Engineer: How can antibody loops grip a surface that mixes greasy helix side chains with exposed loop backbone and charged groups? The target is a cytochrome b5 heme-binding domain-containing protein from Protostomia.

Its sequence is: MASPRKVSFQELSKHASKDDLWLAIDGNVYDMTQYLSGHPGGLAMLKQAGKDATSNFKLVSAHCTVTKYIEDVLDRRFVGELNKEH

The starting antibody Fv, numbered sequentially along each chain, is: VH: QVQLQQSGPGLVKPSQTLSLTCGISGDSITSSFVTWNWLRQSPSRGLEWLGRTFYNSKWKNDYAVSMKSRITINPDTSRNQFSLQLNSVTPEDTAVYYCARSRLLDFLSPSRPFDVWGRGTLVTVSS VL: QSVLTQPPSASGTPGQRVTISCSGSSSNIGADFVNWYQQVPGKPPKLLIYYDDQRPSGVSDRFSGSKSGTSASLAISGLQSEDEADYYCEAFDTSLLEAVFGGGTKLTVL

The predicted pose of the binder on its target:
Amino acid sequence: MASPRKVSFQELSKHASKDDLWLAIDGNVYDMTQYLSGHPGGLAMLKQAGKDATSNFKLVSAHCTVTKYIEDVLDRRFVGELNKEH
Amino acid sequence: QVQLQQSGPGLVKPSQTLSLTCGISGDSITSSFVTWNWLRQSPSRGLEWLGRTFYNSKWKNDYAVSMKSRITINPDTSRNQFSLQLNSVTPEDTAVYYCARSRLLDFLSPSRPFDVWGRGTLVTVSS
Amino acid sequence: QSVLTQPPSASGTPGQRVTISCSGSSSNIGADFVNWYQQVPGKPPKLLIYYDDQRPSGVSDRFSGSKSGTSASLAISGLQSEDEADYYCEAFDTSLLEAVFGGGTKLTVL
């Protein structure tokens, strides 16, 4: 019923550090900060910090685009929908 | 070509500390997208993951819940190696111990394919 | 007790196709990817299949993996005597937060 938060690309780009890390996947924005610190590939996430990581995510995931685990990880960290307007 | 060279004693007395070392060639212990793991294998318990160390702006460790009270894994960046210490061993700790690299291929998945293994070290815990 | 369940043994004759099953739960195989390892006696495990069905470089296309629900399967076609080994499945368990293994399947080539 309530519309999800709209996140501009400018706002997304402000969250581009290891201590404040957002990224977008398939038009959705996620706060991955806590997942980064516990994830062995946290430096890979840091390179995508504050960016749209859809292409990188799809290329790295060779077959199943979203497992149930990954779906839960993303759902718990959802911030809003990416608004591609300035 | 990445290779892992294990060393350490093969006989340990009960209540003592098991200590093993894994040297890394062809990769850096601080490389992105990898973790450095210890596993073991015994006839009674099969393959078990014991723990890992990895570098993500600082060193982090994860340990199996069953081992957490007795295990320490330490990186040594100057020697490009990592160690296993398992305290207070019993005969149930008799196993072949492996070091292994896990390479992250999907940056969201927790899956830990172990793509490079050491040769293994038989450690017998016996009086 | 292994967390993932495999038959303790399997067998086939040269040229045939053999499958090895791996049964888990919604917290492991049903939640994320399955990896498979081949272990020749006296050697360490070798990564054979990762992420359910991907082959590392240097692994024969006679090996294939699949998954349905909470079960996974390794298939070996064109069976050869060199395929005689132990085979292990492995997955991440979301309840334990650990890699968990099957008990292994000893494959005999008759």
């Amino acid at each position: 019923m309530a519309s999800p938060r709209k996140v501009s690309f400018q706002e997304l780009s402000k969250h581009a550090s290891k201590d404040d890390l957002w990224l977008a996947i398939d038009g959705n924005v996620y706060d991955m900060t806590q997942y980064l610190s516990g994830h062995p590939g946290g430096l890979a996430m840091l390179k995508q910090a504050g960016k749209d990581a859809t292409s990188n995510f799809k290329l790295v995931s060779a077959h199943c685009t979203v497992t149930k685990y990954i779906e839960d990880v993303l759902d718990r960290r959802f911030v809003g929908e990416l608004n591609k307007e300035h | 070509q990445v290779q892992l060279q294990q060393s350490g004693p093969g006989l340990v007395k009960p209540s003592q500390t098991l200590s093993l070392t894994c040297g890394i060639s062809g990769d850096s212990i601080t490389s992105s997208f990898v973790t450095w793991n210890w596993l073991r294998q015994s006839p009674s318990r099969g393959l078990e993951w014991l723990g890992r160390t990895f570098y993500n702006s600082k060193w982090k460790n994860d340990y199996a819940v069953s081992m957490k009270s007795r295990i320490t894994i330490n990186p040594d960046t100057s020697r490009n190696q990592f160690s296993l210490q398992l305290n207070s061993v019993t005969p149930e700790d008799t196993a072949v111990y492996y070091c292994a690299r896990s390479r992250l291929l999907d940056f969201l998945s927790p899956s830990r394919p172990f793509d490079v293994w050491g040769r293994g070290t038989l450690v017998t815990v016996s009086s | 007790q292994s967390v993932l369940t495999q038959p303790p043994s399997a067998s086939g004759t040269p040229g045939q196709r053999v499958t090895i099953s791996c049964s888990g739960s919604s917290s492991n195989i049903g939640a994320d990817f399955v990896n498979w390892y081949q272990q020749v006696p006296g050697k360490p495990p070798k990564l054979l299949i990762y992420y359910d069905d991907q082959r590392p470089s240097g692994v024969s296309d006679r090996f294939s993996g699949s998954k349905s629900g909470t079960s996974a399967s390794l298939a070996i076609s064109g069976l050869q005597s060199e395929d005689e080994a132990d085979y292990y499945c492995e997955a991440f368990d979301t309840s334990l937060l650990e890699a968990v293994f099957g008990g292994g399947t000893k494959l005999t080539v008759l």

Analyst: Burying nonpolar surface helps, provided buried polar groups find partners. Every structure and binding effect here is computed, not measured.

Engineer: The first trial combines heavy p.Asn56Gly with light p.Tyr51Lys and p.Phe92Lys. The asparagine hydrogen-bonds to target Leu36's backbone, while the tyrosine and phenylalanine contact target His63 and Tyr69, respectively.

Analyst: Predicted affinity falls. No reliable pose emerges, so lost hydrogen bonding and aromatic packing are only suspects.

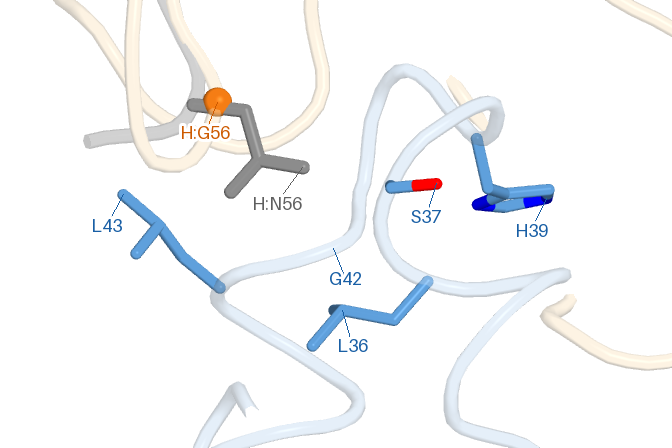
Heavy p.Asn56Gly near target Leu36 and Gly42, with the old side chain gray, the new orange and target residues blue. Only one of the repeated predictions is pictured each time, with dashes for its possible hydrogen bonds; some don't hold up in repeat predictions, and the text doesn't count them.

Engineer: What about heavy p.Leu108Arg with light p.Asp32Glu? The leucine sits against target Phe57, Ile70 and Leu74; the aspartate hydrogen-bonds to target Thr67.

Analyst: The pair is computed to be unfavorable, and its placement is uncertain. Arginine's charge probably suits that greasy pocket poorly.

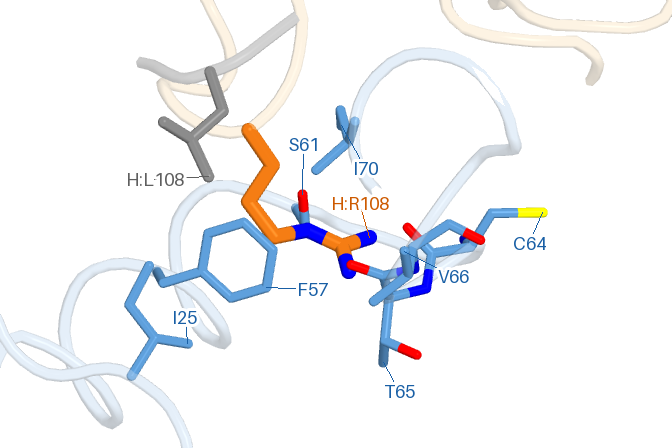
Heavy p.Leu108Arg near target Phe57 and Ile70.

Engineer: Next come heavy p.Phe33Val, p.Tyr55Gln and p.Ser57Val. Only the phenylalanine has steady contacts, with target Gly41 and Ala44.

Analyst: These are predicted to be advantageous, and make the new incumbent, our best design so far. Heavy Val33 loses those contacts, while heavy Gln55 and Val57 graze target Leu43. Heavy Leu108 gains a backbone hydrogen bond to target His39, but other contacts vanish, leaving the gain unexplained.

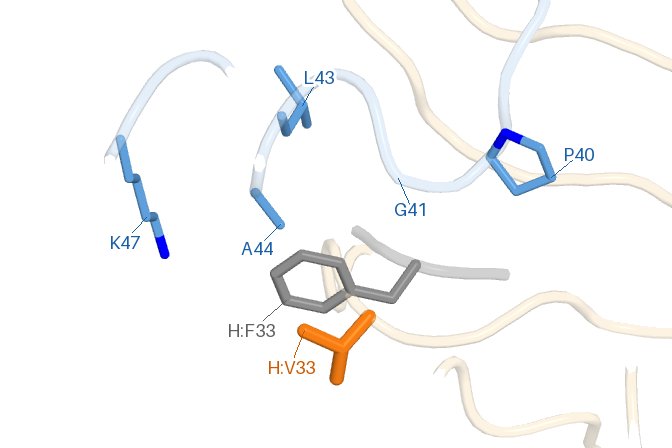
Heavy p.Phe33Val near target Gly41 and Ala44.

Engineer: And heavy p.Phe54Arg with p.Leu108Tyr? The phenylalanine rests on target Pro40, and the leucine occupies its greasy pocket.

Analyst: They are predicted to weaken binding sharply, leaving no dependable pose. Tyrosine may crowd the pocket, and arginine may cover proline poorly.

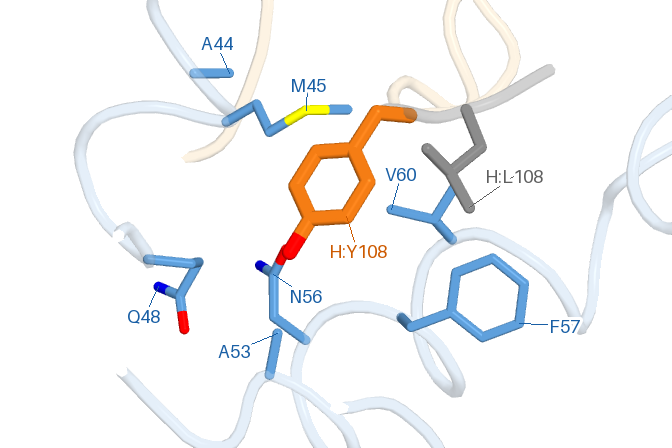
Heavy p.Leu108Tyr with target Met45, Phe57 and Val60.

Engineer: Take heavy p.Leu105Ile and p.Ser109Leu. The leucine brushes target Val60; the serine touches target Ile70 and bonds through its backbone to target His39.

Analyst: Predicted affinity drops, and the incumbent stays. Without a trustworthy pose, distortion of heavy CDR3 by altered branching or bulk is only a guess.

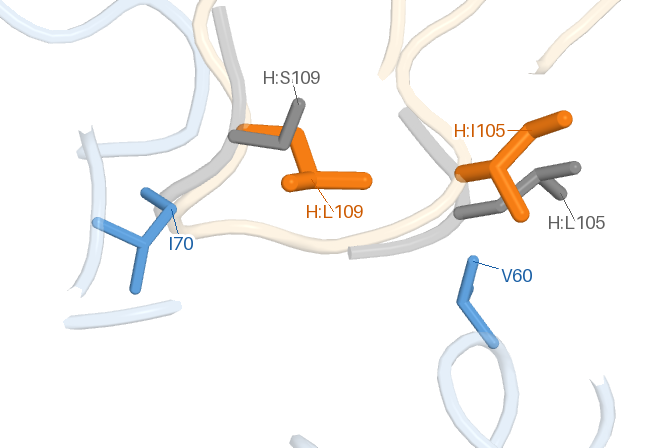
Heavy p.Ser109Leu and p.Leu105Ile with target Val60 and Ile70.

Engineer: How about heavy p.Ser32Asp and p.Phe54Tyr, whose present residues contact target Leu43 and Pro40, respectively?

Analyst: This trial is predicted to boost binding, and both swaps carry forward. Heavy Asp32 keeps its contact and forms a salt bridge with target Lys47, while heavy Tyr54 covers target His39 and Pro40. Charge pairing and broader ring packing could each contribute.

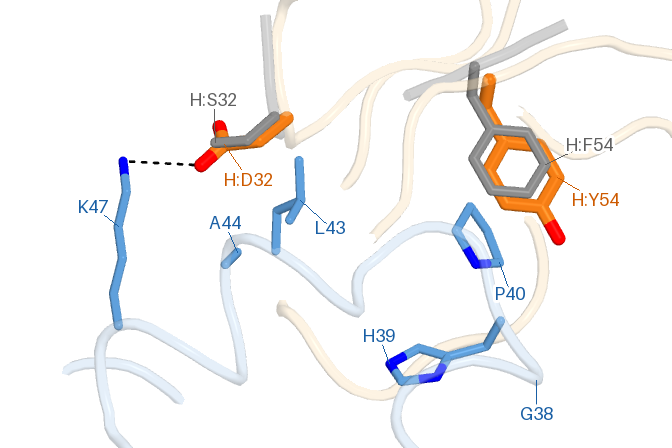
Heavy p.Ser32Asp and p.Phe54Tyr with target His39, Pro40, Leu43 and Lys47.

Engineer: Consider heavy p.Phe107Met with light p.Asp32Leu. The ring nestles among target residues including Leu23, Ala44, Met45 and Phe57; the aspartate now only skims target Thr67.

Analyst: Together they are predicted to be tolerated, without displacing the incumbent. Methionine keeps much of the pocket but misses target Leu23 and Ala44, while light Leu32 lies against target Thr67 and Tyr69. A loss and a gain may cancel.

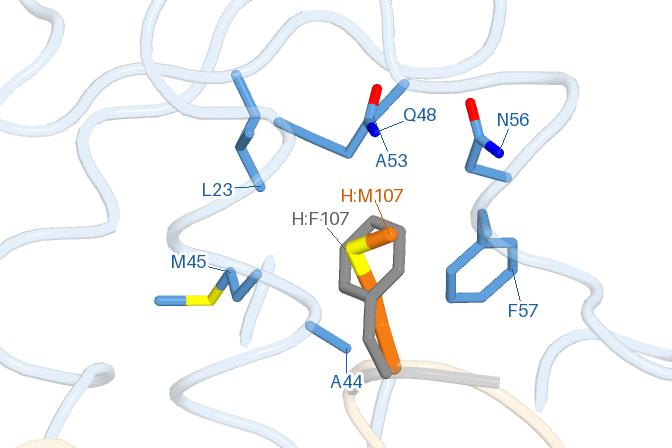
Heavy p.Phe107Met among target Leu23, Met45 and Phe57.

Engineer: Suppose heavy p.Phe107Met and light p.Asp32Leu are joined by light p.Gly30Ser, where glycine just reaches target Lys68?

Analyst: Predicted affinity again holds level, so nothing is kept. Serine contacts that lysine just as faintly and apparently adds little.

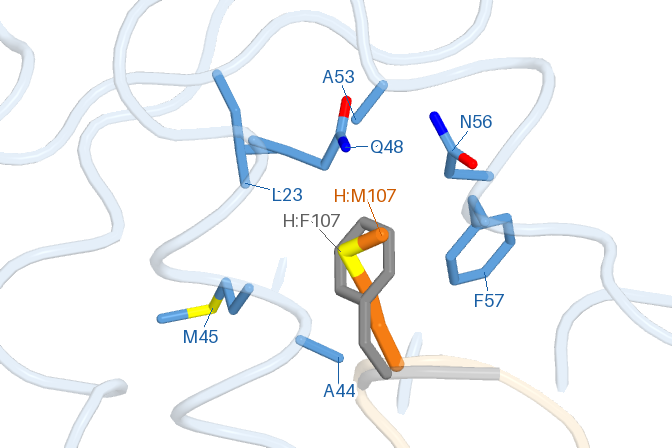
Heavy p.Phe107Met with target Ala44, Gln48 and Phe57.

Engineer: What of heavy p.Asn56Thr and p.Leu108Phe? The asparagine bonds to the backbone of target Leu36 and His39; the leucine's neighbors include target Tyr35, Phe57 and Ile70.

Analyst: They are predicted to be severely damaging, with no convincing pose. Threonine may lack the amide's reach, and a ring may be too bulky for leucine's place.

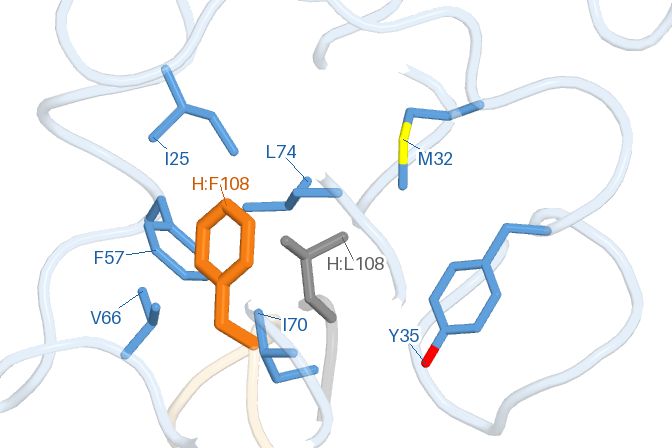
Heavy p.Leu108Phe near target Tyr35, Phe57 and Ile70.

Engineer: Now heavy p.Arg112Ser accompanies light p.Asp32Leu. The arginine has no stable target contact, and the aspartate skims target Thr67.

Analyst: Predicted affinity rises greatly, making this the incumbent. Light Leu32 packs against target Thr67 and Tyr69. Heavy Ser112 stays clear of the target, but heavy Leu105 gains backbone-to-backbone hydrogen bonds with target Leu59 and Val60. The serine may let heavy CDR3 settle, though neither swap appears alone.

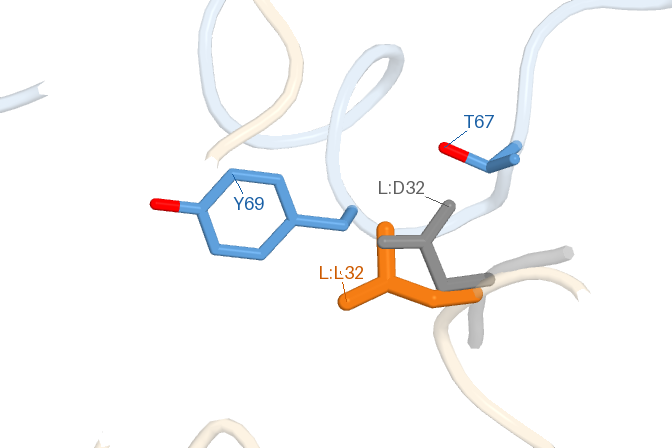
Light p.Asp32Leu beside target Thr67 and Tyr69.

Engineer: Then heavy p.Tyr54Ala and p.Pro110Glu? The tyrosine covers target His39 and Pro40, and the proline meets target Tyr69.

Analyst: That is computed to be highly unfavorable, and the pose is unresolved. Removing the rings plausibly costs packing and loop rigidity.

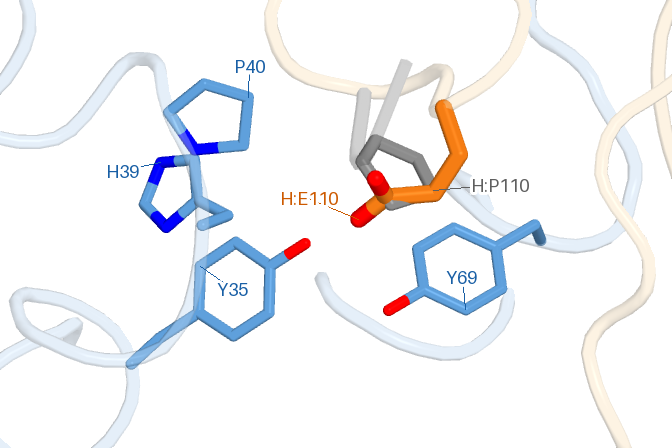
Heavy p.Pro110Glu near target Tyr35 and Tyr69.

Engineer: Another trial pairs heavy p.Asn56Lys with light p.Tyr51Phe. The asparagine holds target Leu36 and His39; the tyrosine contacts target Cys64 and Thr67 and bonds to target Thr65's backbone.

Analyst: The swaps are predicted to diminish binding greatly. No pose is credible, but each removes a group that bonds to target backbone, a likely cost.

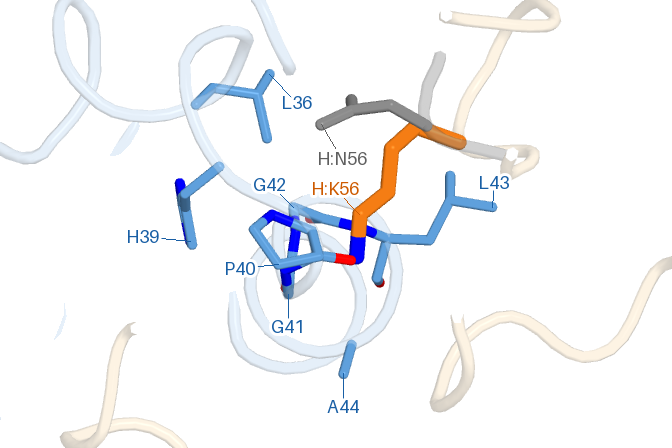
Heavy p.Asn56Lys near target Leu36 and His39.

Engineer: How do heavy p.Phe107Val and light p.Ala31Gln fare? The phenylalanine fills its broad pocket, and the alanine pairs backbones with target Tyr69.

Analyst: They are predicted to weaken binding. Glutamine preserves the backbone bond, but valine no longer reaches target Leu23, Gln48, Ala53 or Asn56, suggesting an underfilled pocket.

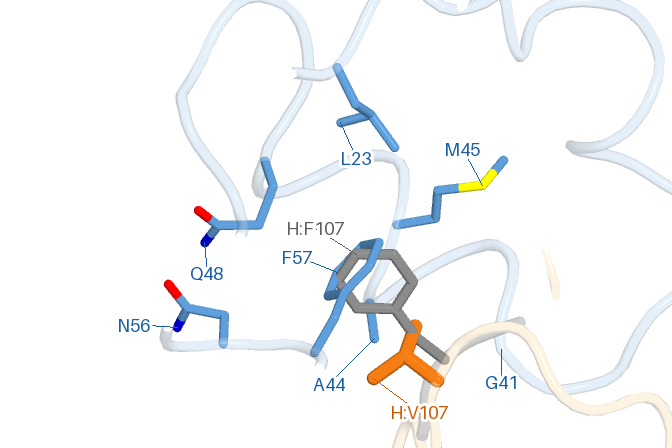
Heavy p.Phe107Val among target Leu23, Gln48 and Phe57.

Engineer: And heavy p.Leu104Phe with light p.Ala31Tyr? The leucine touches target Pro40 and Leu59; the alanine has that bond to target Tyr69.

Analyst: The combination is predicted to be tolerated, and the incumbent stands. Heavy Phe104 adds target Gly41, while light Tyr31 packs against target Lys68 and Tyr69 and hydrogen-bonds to target Asp72. The extra contacts bring no evident gain.

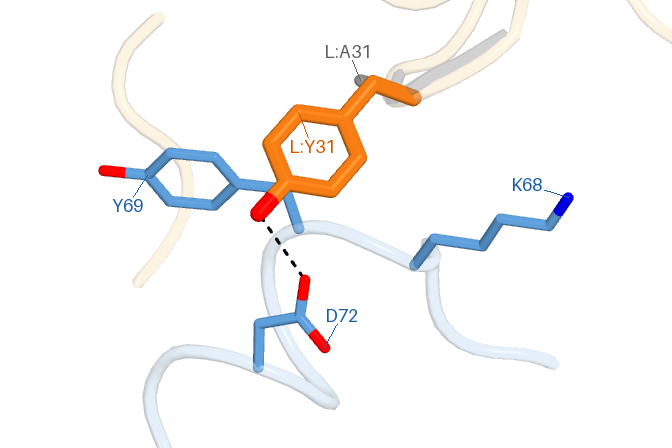
Light p.Ala31Tyr with target Lys68, Tyr69 and Asp72.

Engineer: Consider heavy p.Leu108Gln with light p.Tyr50Trp and p.Gln54Pro. The leucine is in its pocket, the framework tyrosine touches target Val60, and the glutamine touches target Cys64.

Analyst: Predicted affinity falls steeply. Heavy Gln108 bonds to the backbone of target Phe57, Thr65 and Thr67 but leaves target Tyr35 and Leu74. Both light positions disengage, and heavy Leu105 loses its backbone pairing. The new polar bonds apparently cannot compensate.

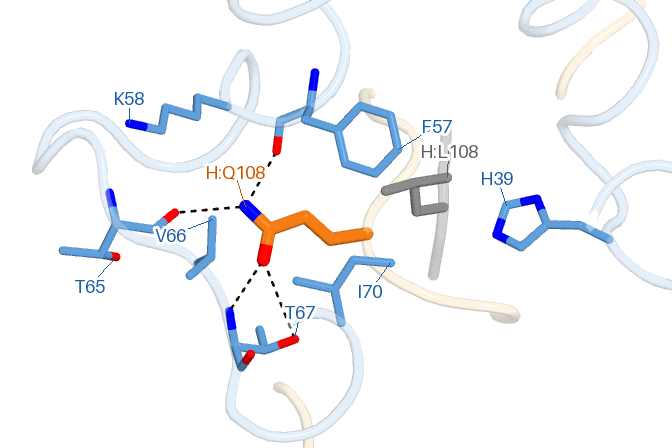
Heavy p.Leu108Gln with target Phe57, Thr65 and Thr67.

Engineer: What about heavy p.Leu105Ser and light p.Leu32His? The heavy leucine pairs backbones with target Leu59 and Val60; the light one contacts target Thr67 and Tyr69.

Analyst: These are predicted to be damaging. Serine keeps the pairing, but histidine loses target Thr67, and light Tyr51 loses its hydrogen bond. Poorer nonpolar coverage may be responsible.

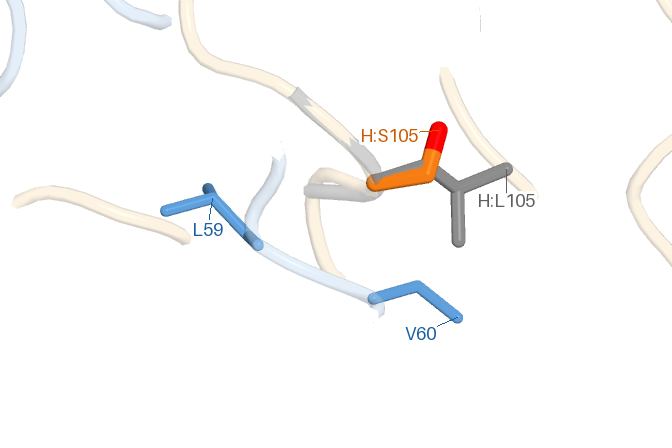
Heavy p.Leu105Ser beside target Leu59 and Val60.

Engineer: And heavy p.Asn56Ser with light p.Tyr50Glu? The asparagine bridges target Leu36 and His39, and the tyrosine rests on target Val60.

Analyst: The pair is computed to be unfavorable. Serine bonds only to target His39, probably being too short to bridge, and glutamate makes no lasting contact.

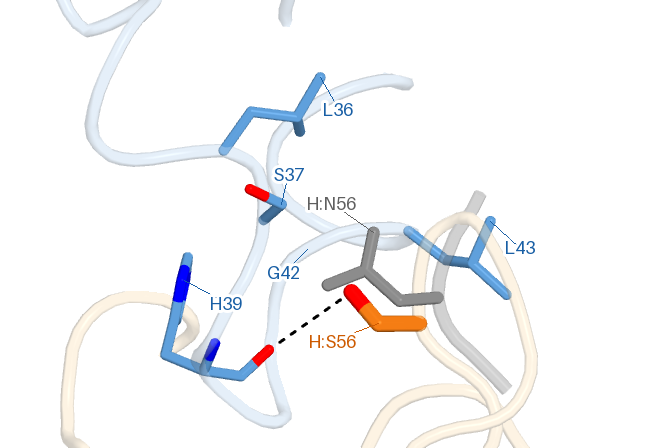
Heavy p.Asn56Ser near target Leu36 and His39.

Engineer: Which design comes out best?

Analyst: The incumbent carrying heavy p.Ser32Asp, p.Phe33Val, p.Phe54Tyr, p.Tyr55Gln, p.Ser57Val and p.Arg112Ser, plus light p.Asp32Leu. It has a confidently modelled interface and is predicted to bind far better than the start.

Its sequence is: VH: QVQLQQSGPGLVKPSQTLSLTCGISGDSITSDVVTWNWLRQSPSRGLEWLGRTYQNVKWKNDYAVSMKSRITINPDTSRNQFSLQLNSVTPEDTAVYYCARSRLLDFLSPSSPFDVWGRGTLVTVSS VL: QSVLTQPPSASGTPGQRVTISCSGSSSNIGALFVNWYQQVPGKPPKLLIYYDDQRPSGVSDRFSGSKSGTSASLAISGLQSEDEADYYCEAFDTSLLEAVFGGGTKLTVL

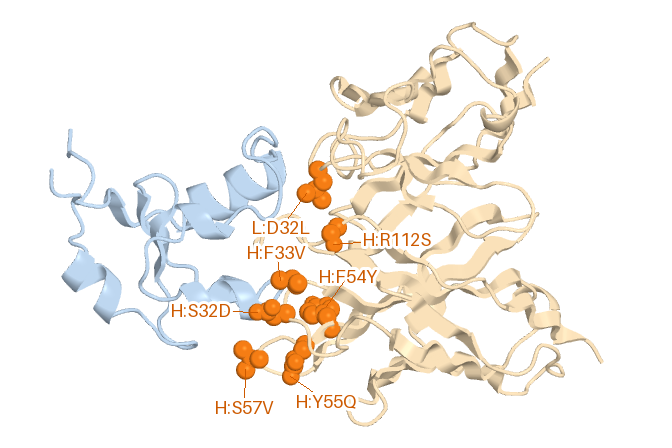
The final complex, with target pale blue, binder pale orange and changed side chains as orange spheres.

Engineer: So what does this target want?

Analyst: The predictions favor a nonpolar core: a large side chain like heavy Phe107 against target Met45 and Phe57, and heavy Leu108 against target Phe57, Ile70 and Leu74. Around it, they favor an aromatic heavy Tyr54 over target Pro40, an acidic heavy Asp32 beside target Lys47, and nonpolar light Leu32 and heavy Pro110 on target Tyr69. Heavy Asn56's amide, light Tyr51's hydroxyl and heavy Leu105's backbone satisfy exposed target backbone, and a small heavy Ser112 may help indirectly.

They argue against charged, polar or aromatic replacements for heavy Leu108, shrinking heavy Phe107 to valine, and replacing heavy Asn56. Because the swaps come in groups, these single-position preferences remain inferences.